Biochemist: An aspartate lying against two binder helices marks this site on our target, the PknH-like extracellular domain-containing protein from Mycobacteriaceae.

The target sequence is: MGARTVVLLAGLALAACTRVTDTPQPQPVAPVAPITAGQVRDLLSKKVDDTDGNLFTTVDPDRCSGVAREVDPPFLVEFDPAAIDGGHWTVHDGSPVYVEELVAVYRADYSAPDALSRAKRTLEGCRDTPFTVTDMNGRTYHFGLLPEKPSGSPDIVLWSFEAADWACDNALVAAHNAAVVIATCGPAGGLDVAGLAQDALQRIETLANTTA

The starting minibinder, of 66 residues, is: NPVEKPIRLLKSNIRIDPKQGVKLIRKFREALAEVYPDNKDEQRKRQREFQKRVVKKLVEQKKEEQ

Structure prediction before any mutation:
């Protein structure tokens, strides 16, 4: 009775069958920064053929900063990138179409959803405002944002703007600890910015999954 | 003071090209992060002002060439 009533401890084990299945609980996954600063150039399209001499602009008013090409894009630098880079190419099939990509790698405290949300707020704050772009040659352009187009992805924000004979299509792509800003412009608009954005997202996902 | 060198070059009569303009803008952003480490709004405001000054210098240099 006494030694078999120690079976009560085994019976408590039976009454607590969940104790018998006692395995270490999975630990919470720590925040991950799977892409390293040294991989920042791997975020660029392989079509990039020049990494110097970006043509940059200034944007007015200040609330529209980030909507057009800048050396240090606000949508990237506001979150303190660990590394940033960029490159561009031109497609010469009929009228020339220009494509620029700017890329960033961040630390573990980066929130890609927050970056995308902030970009959307900046765009909405600028949407009813004509804005002025001044290029490095002193030319001034007057643009307005076109109506919002959905991207089909929570990791991509798309926006476009135009003047009479020039249009730009743009994207912000952010996932894991990385982001890409794309600007593509030409007389009839840019080169398939949605496709470029999906390609950039795929590059982020590939790096994040391979390095991990 | 890390902001002083880019400012001095920008104010000088030394001519710059667009690639040098990009380098100045990036150096200035890095310097602002050191000078105003806890004030992102000040960094952003001063960075935009500096970028506009670089574009203005490049434009003025081009007019002098004409």
């Amino acid at each position: 009775m006494g030694a078999r009533t120690v079976v009560l401890l085994a019976g408590l084990a039976l009454a607590a069958c969940t104790r018998v299945t006692d395995t270490p609980q999975p630990q919470p996954v720590a925040p991950v920064a799977p892409i390293t600063a040294g991989q920042v150039r791997d975020l660029l399209s392989k079509k990039v053929d020049d990494t110097d001499g970006n043509l940059f602009t200034t944007v007015d008013p200040d609330r529209c900063s980030g909507v057009a090409r800048e050396v240090d894009p606000p949508f990237l630098v506001e979150f303190d990138p660990a590394a940033i880079d960029g490159g561009h190419w031109t497609v010469h099939d009929g009228s020339p179409v220009y494509v620029e990509e700017l890329v960033a790698v961040y630390r573990a405290d980066y929130s890609a959803p927050d970056a995308l949300s902030r970009a959307k707020r900046t765009l909405e704050g600028c949407r009813d405002t004509p804005f002025t772009v001044t290029d490095m040659n002193g030319r001034t352009y007057h643009f307005g944002l076109l109506p919002e187009k959905p991207s089909g992805s929570p990791d991509i924000v798309l926006w476009s703007f135009e003047a009479a004979d020039w249009a730009c299509d743009n994207a912000l792509v952010a996932a894991h600890n990385a982001a890409v800003v794309i600007a593509t412009c030409g007389p009839a608009g840019g080169l398939d910015v949605a496709g470029l954005a999906q390609d950039a997202l795929q590059r982020i996902e590939t790096l994040a999954n391979t390095t991990a | 003071n890390p902001v002083e060198k880019p400012i001095r070059l920008l104010k000088s009569n030394i001519r710059i090209d667009p690639k040098q303009g990009v380098k100045l803008i990036r150096k200035f952003r890095e310097a602002l992060a050191e000078v105003y480490p806890d004030n992102k709004d000040e960094q952003r405001k001063r960075q935009r002002e500096f970028q506009k000054r670089v574009v203005k210098k490049l434009v003025e240099q081009k007019k002098e060439e004409q």

Structural biologist: That aspartate is target D72, which faces the binder's second and third helices. Every structure and binding change here is computed, not measured.

Biochemist: What does the binder mutant P18K/D38G/Q47H/R48K do?

Structural biologist: It ranks better and becomes the working design. In helix 3, K48 keeps the arginine's salt bridge to target D62 and also reaches D60, T58 and the V59 backbone. H47 retains a hydrogen bond to target D72, K18 adds one to target N137, and loop position 38 has no steady partner. No single swap can take the credit.

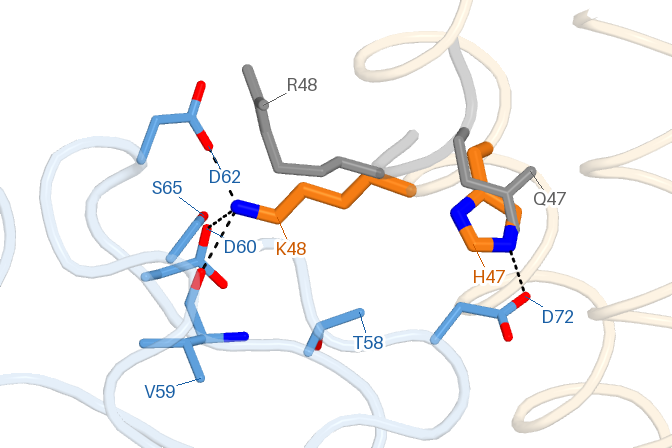
Binder swaps R48K and Q47H near target D60, D62 and D72, with old side chains gray, new ones orange and target residues blue. Dashes in these pictures mark polar contacts in a single prediction; the text goes by what most predictions agree on, which may be fewer bonds.

Biochemist: What about R29N, in helix 2?

Structural biologist: Computed binding goes down. The arginine lies against target V77 and pairs with D72, whereas asparagine only grazes them, probably lacking both the reach and the charge.

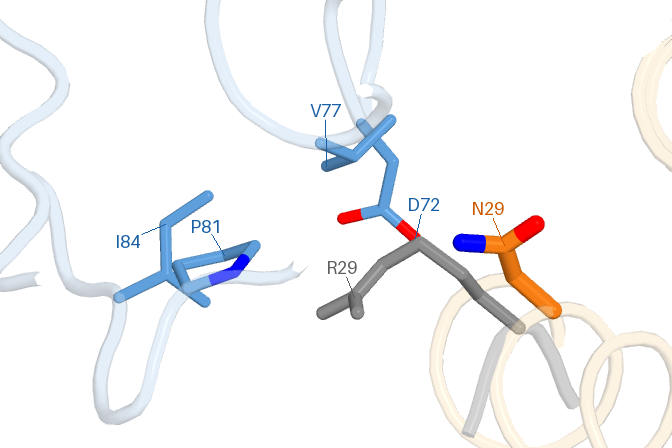
Binder swap R29N beside target D72 and V77.

Biochemist: And R26P/R29K/K40A/K52R?

Structural biologist: It ranks far worse, with no reliable placement on the target. The original residues all form salt bridges, with target D52, D72, D80 or D60. Proline may also disturb helix 2, but its effect cannot be separated from the others.

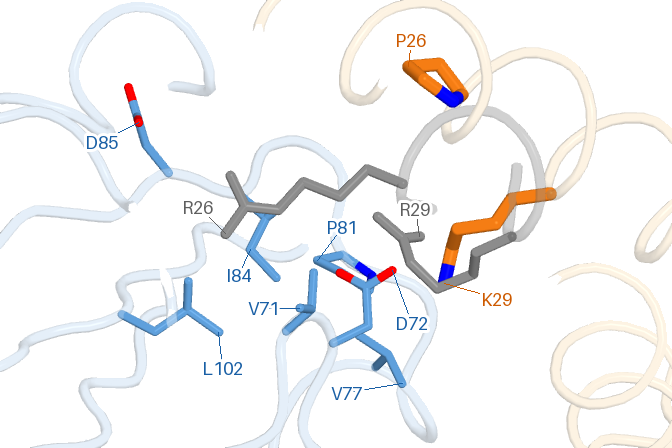
Binder swaps R29K and R26P, overlaid on the working design's pose, near target V71, D72 and V77.

Biochemist: How does K48L fare?

Structural biologist: It comes out behind in the prediction. Leucine rests against target D62 and S65, and the binder shifts. The lysine's salt bridges to target D60 and D62 and its hydrogen bond to the V59 backbone disappear, suggesting that packing is a poor substitute here.

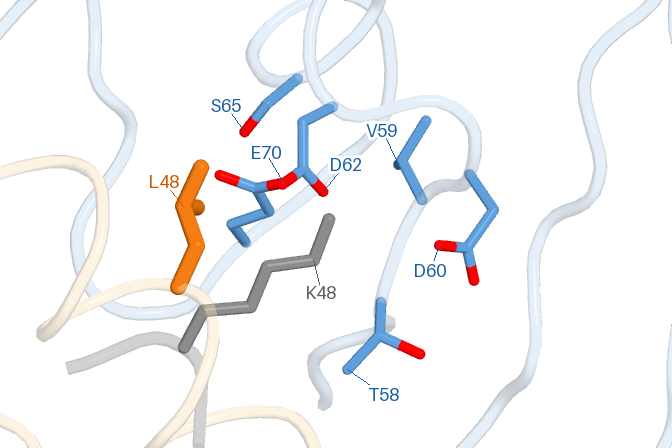
Binder swap K48L among target V59, D60, D62 and S65.

Biochemist: What happens with K40I, earlier in helix 3?

Structural biologist: It is predicted to weaken binding. Isoleucine touches target E78 but gives up the salt bridge to D80, and a hydrocarbon probably offers this acidic patch little.

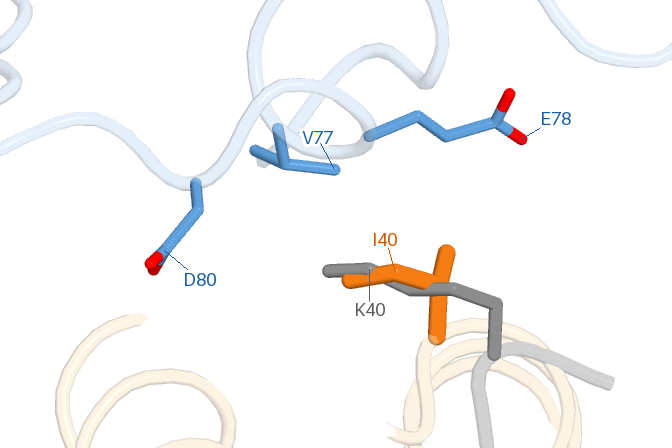
Binder swap K40I near target E78 and D80.

Biochemist: And H47Y?

Structural biologist: That ranks worse. Tyrosine still hydrogen-bonds to target D72 and even reaches its backbone, so the local contacts don't explain the result. Elsewhere, binder K19 loses its salt bridge to target D50, which may contribute.

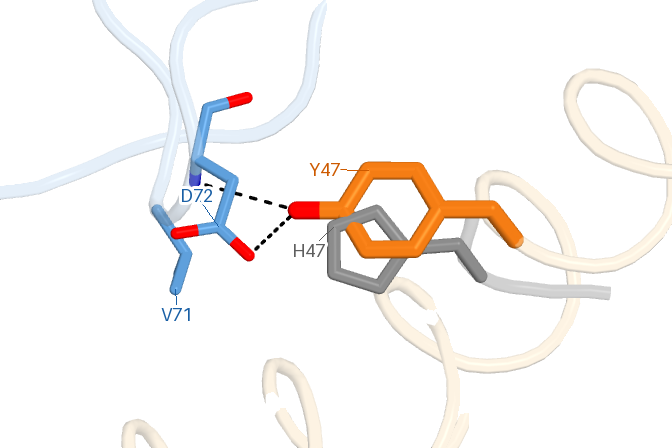
Binder swap H47Y beside target V71 and D72.

Biochemist: What about R44V/K52L/L58V/V59A, all in helix 3?

Structural biologist: Computed binding drops. Positions 44 and 52 lose their salt bridges to target E78 and D60 respectively, and binder K48 lets go of the target V59 backbone. Binder positions 58 and 59 only skim the target either way. The polar losses are plausible causes, though none is isolated.

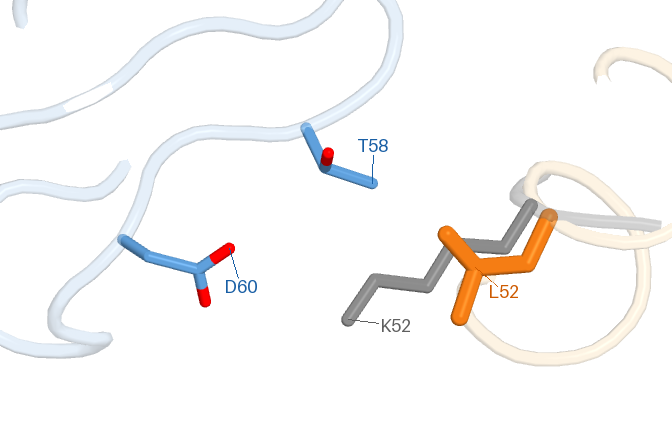
Binder swap K52L near target T58 and D60.

Biochemist: How does I25Y/R26Y/R29I/K40H do?

Structural biologist: It comes out far behind in the prediction, and its position on the target is uncertain. It removes side chains that pair with target D52, D72 and D80, and puts a bulky ring where I25 meets target V71. Lost charge and crowding could both matter.

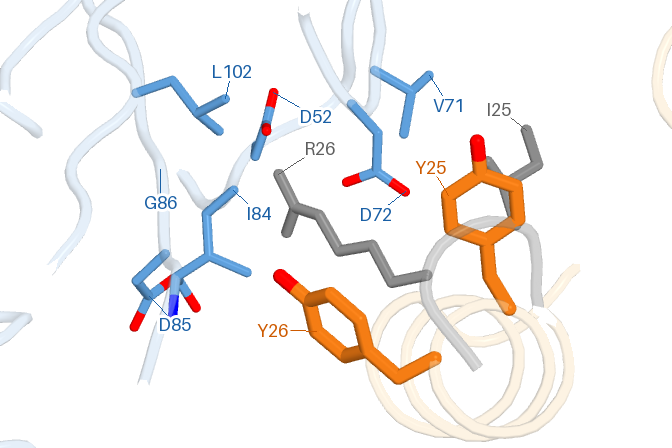
Binder swaps R26Y and I25Y, overlaid on the working design's pose, near target D52, V71 and D72.

Biochemist: And R44F alone?

Structural biologist: It ranks about the same, so R44 stays. Arginine pairs with target E78 but sits near the like-charged R118, while phenylalanine lies against target D62 and S65. New packing and less repulsion may offset the lost salt bridge.

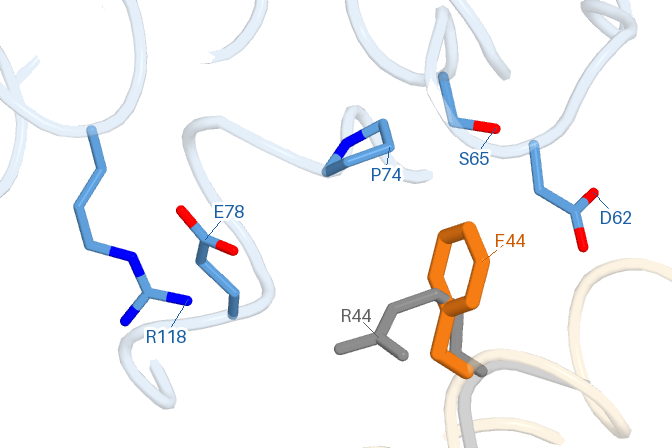
Binder swap R44F among target D62, S65, E78 and R118.

Biochemist: What does V55M do?

Structural biologist: Computed binding is essentially unchanged, and valine stays. From helix 3, methionine keeps the contacts with target T57 and M136 and extends to T134 and D135. There seems to be room here, but no clear reward for filling it.

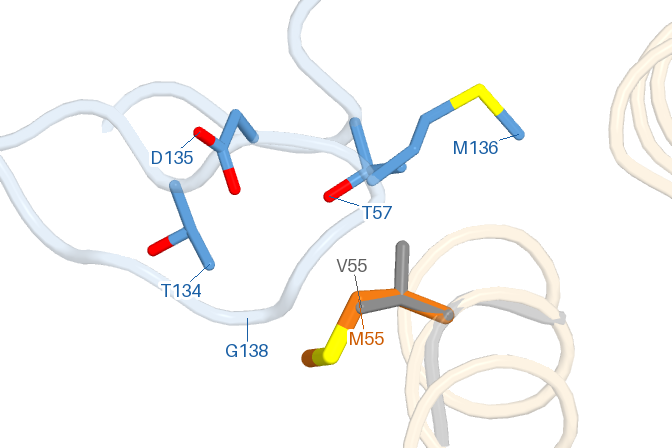
Binder swap V55M near target T57, T134, D135 and M136.

Biochemist: What about K19Y/I25K/K40R/Q51T?

Structural biologist: It is predicted to weaken binding greatly, and no dependable complex emerges. In the working design, K19 and K40 pair with target D50 and D80, while I25 and Q51 lean on target V71 and T58. Without trustworthy new contacts, the cause stays open.

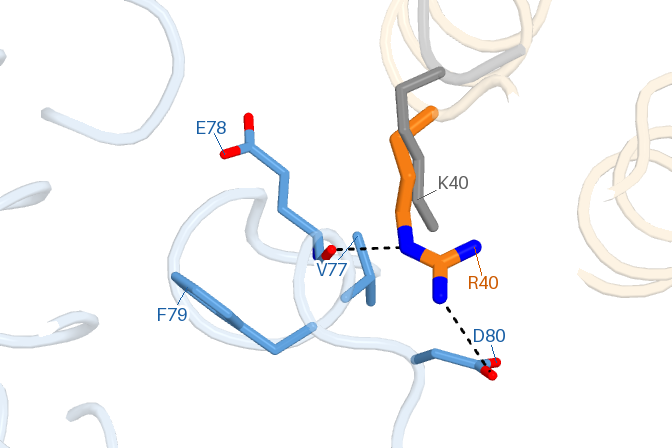
Binder swap K40R beside target E78 and D80.

Biochemist: And R26E?

Structural biologist: It ranks worse. The arginine, although near target R69, bridges to D52 and D72 and rests on V71. Glutamate loses those contacts and brings a negative charge close to target D72, which probably repels it.

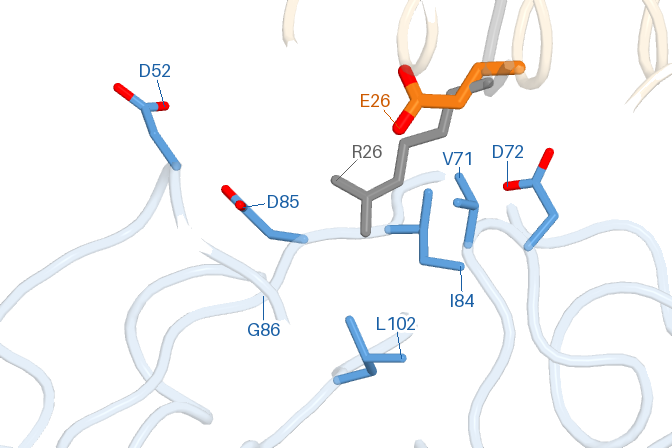
Binder swap R26E near target D52, V71 and D72.

Biochemist: How does K19N/I25M/K48H/V55W fare?

Structural biologist: It falls behind in the prediction. Tryptophan spreads over target F56 to T58 and T134 to M136, and histidine hydrogen-bonds around target D62. However, the binder shifts, positions 19, 40 and 48 lose their salt bridges, and R26 loses its bridge to target D72. The added packing apparently cannot compensate.

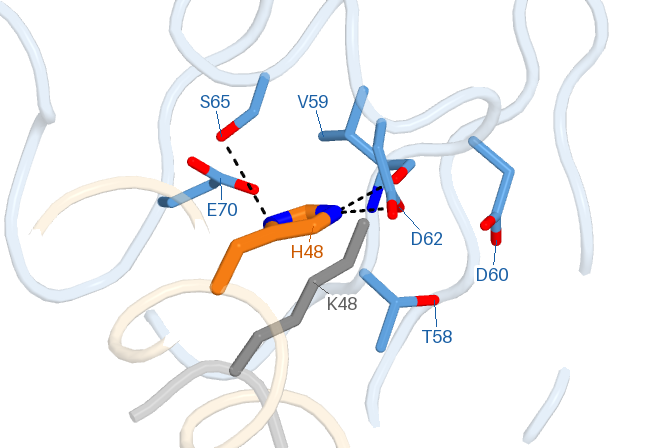
Binder swap K48H among target V59, D62, S65 and E70.

Biochemist: What happens with R26F?

Structural biologist: Computed binding goes down. The ring lies against target D72 but cannot replace the salt bridges, and binder K19 parts from target D50. Since a neutral residue also loses ground, repulsion is probably only part of the story for R26E.

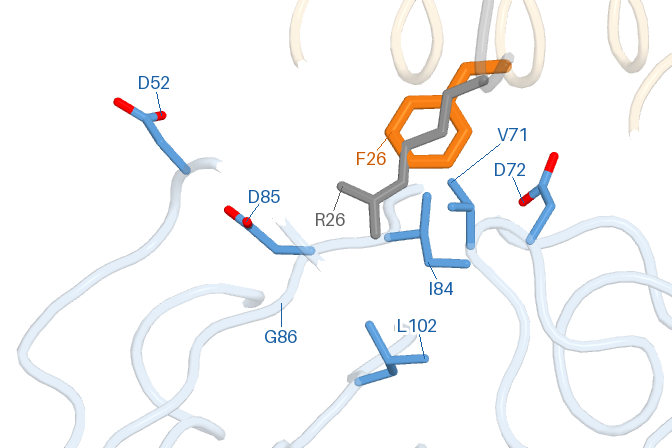
Binder swap R26F near target D52, V71 and D72.

Biochemist: And K18Q/R26Y/R44N/V59I?

Structural biologist: This mutant ranks worse. Y26 and N44 touch target D72 and E78 without the former charge pairing, Q18 loses the hydrogen bond to target N137, and I59 settles against target G138. That fits a preference for arginine at 26, though the swaps are confounded.

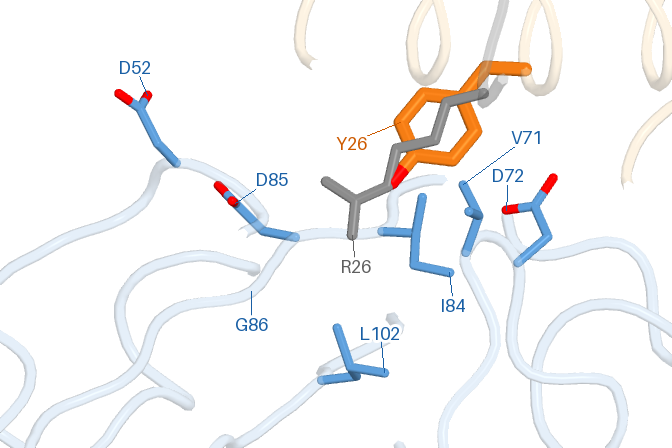
Binder swap R26Y beside target D52, V71 and D72.

Biochemist: What does Q51I do?

Structural biologist: Computed binding goes up sharply, and this becomes the working design. In the middle of helix 3, glutamine rests on target T58, while isoleucine covers both T57 and T58. A branched nonpolar side chain may fit this strand more snugly, with no amide to strip of water. Binder R26 also gains contact with target I84, and the improvement comes despite binder K52 losing T58 and D60 on the target.

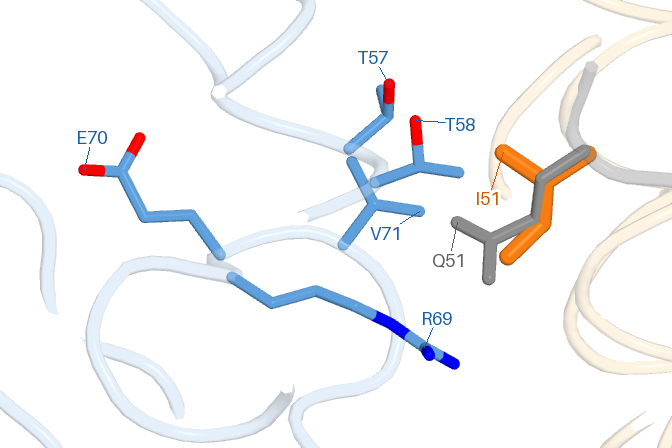
Binder swap Q51I beside target T57 and T58.

Biochemist: And V35A, on that background?

Structural biologist: It ranks far worse. Neither side chain at this helix 2 position steadily touches the target, and binder K52 even regains target T58 and D60, so the contacts offer no explanation. Valine might support the binder's own fold.

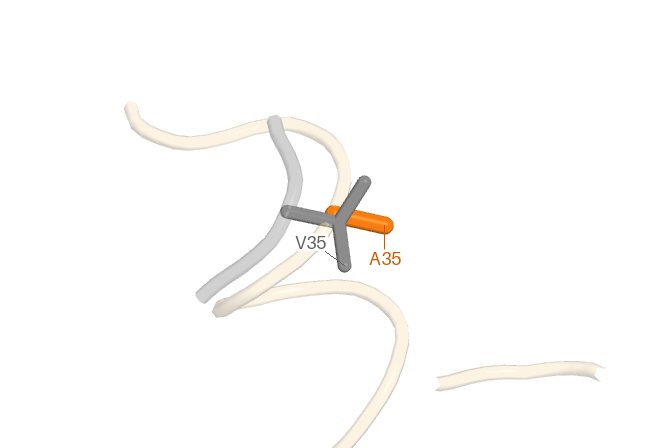
Binder swap V35A, with no target residue close enough to draw.

Biochemist: Which design is best overall?

Structural biologist: The one carrying P18K/D38G/Q47H/R48K/Q51I, which ranks far better than the start and has a confidently predicted interface.

Its sequence is: NPVEKPIRLLKSNIRIDKKQGVKLIRKFREALAEVYPGNKDEQRKRHKEFIKRVVKKLVEQKKEEQ

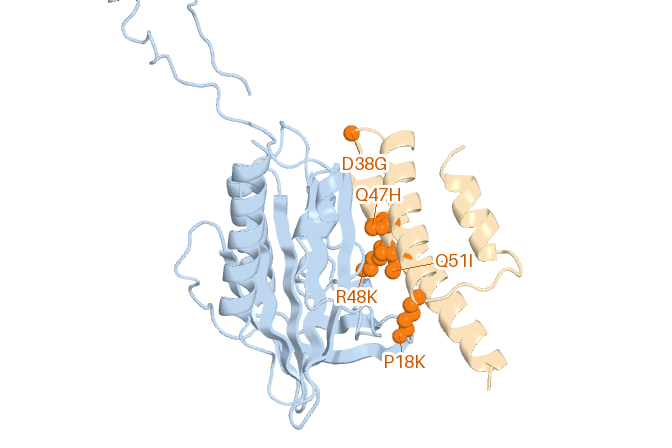
The whole final complex, with the target pale blue, the binder pale orange and side chains that differ from the start as orange spheres.

Biochemist: So what does this target want from a binder?

Structural biologist: The predictions favor long, positive side chains facing its acids: R29 at target D72, K40 at D80, and K48 at D60 and D62. They also favor arginine over glutamate or phenylalanine at 26, although in the final model it lies against target I84 and D85 without its earlier salt bridges. Binder K19 pairs with target D50, and histidine is preferred to tyrosine at 47, beside target D72.

For nonpolar contact, they favor isoleucine at 51 against target T57 and T58, accompanied by binder V22 and I25 on target V71. Position 44 tolerates phenylalanine, and 55 tolerates methionine. They disfavor trading the salt bridges at 29, 40 or 48 for neutral contacts, placing an acid at 26, and trimming binder V35 to alanine, even though it lies outside the interface.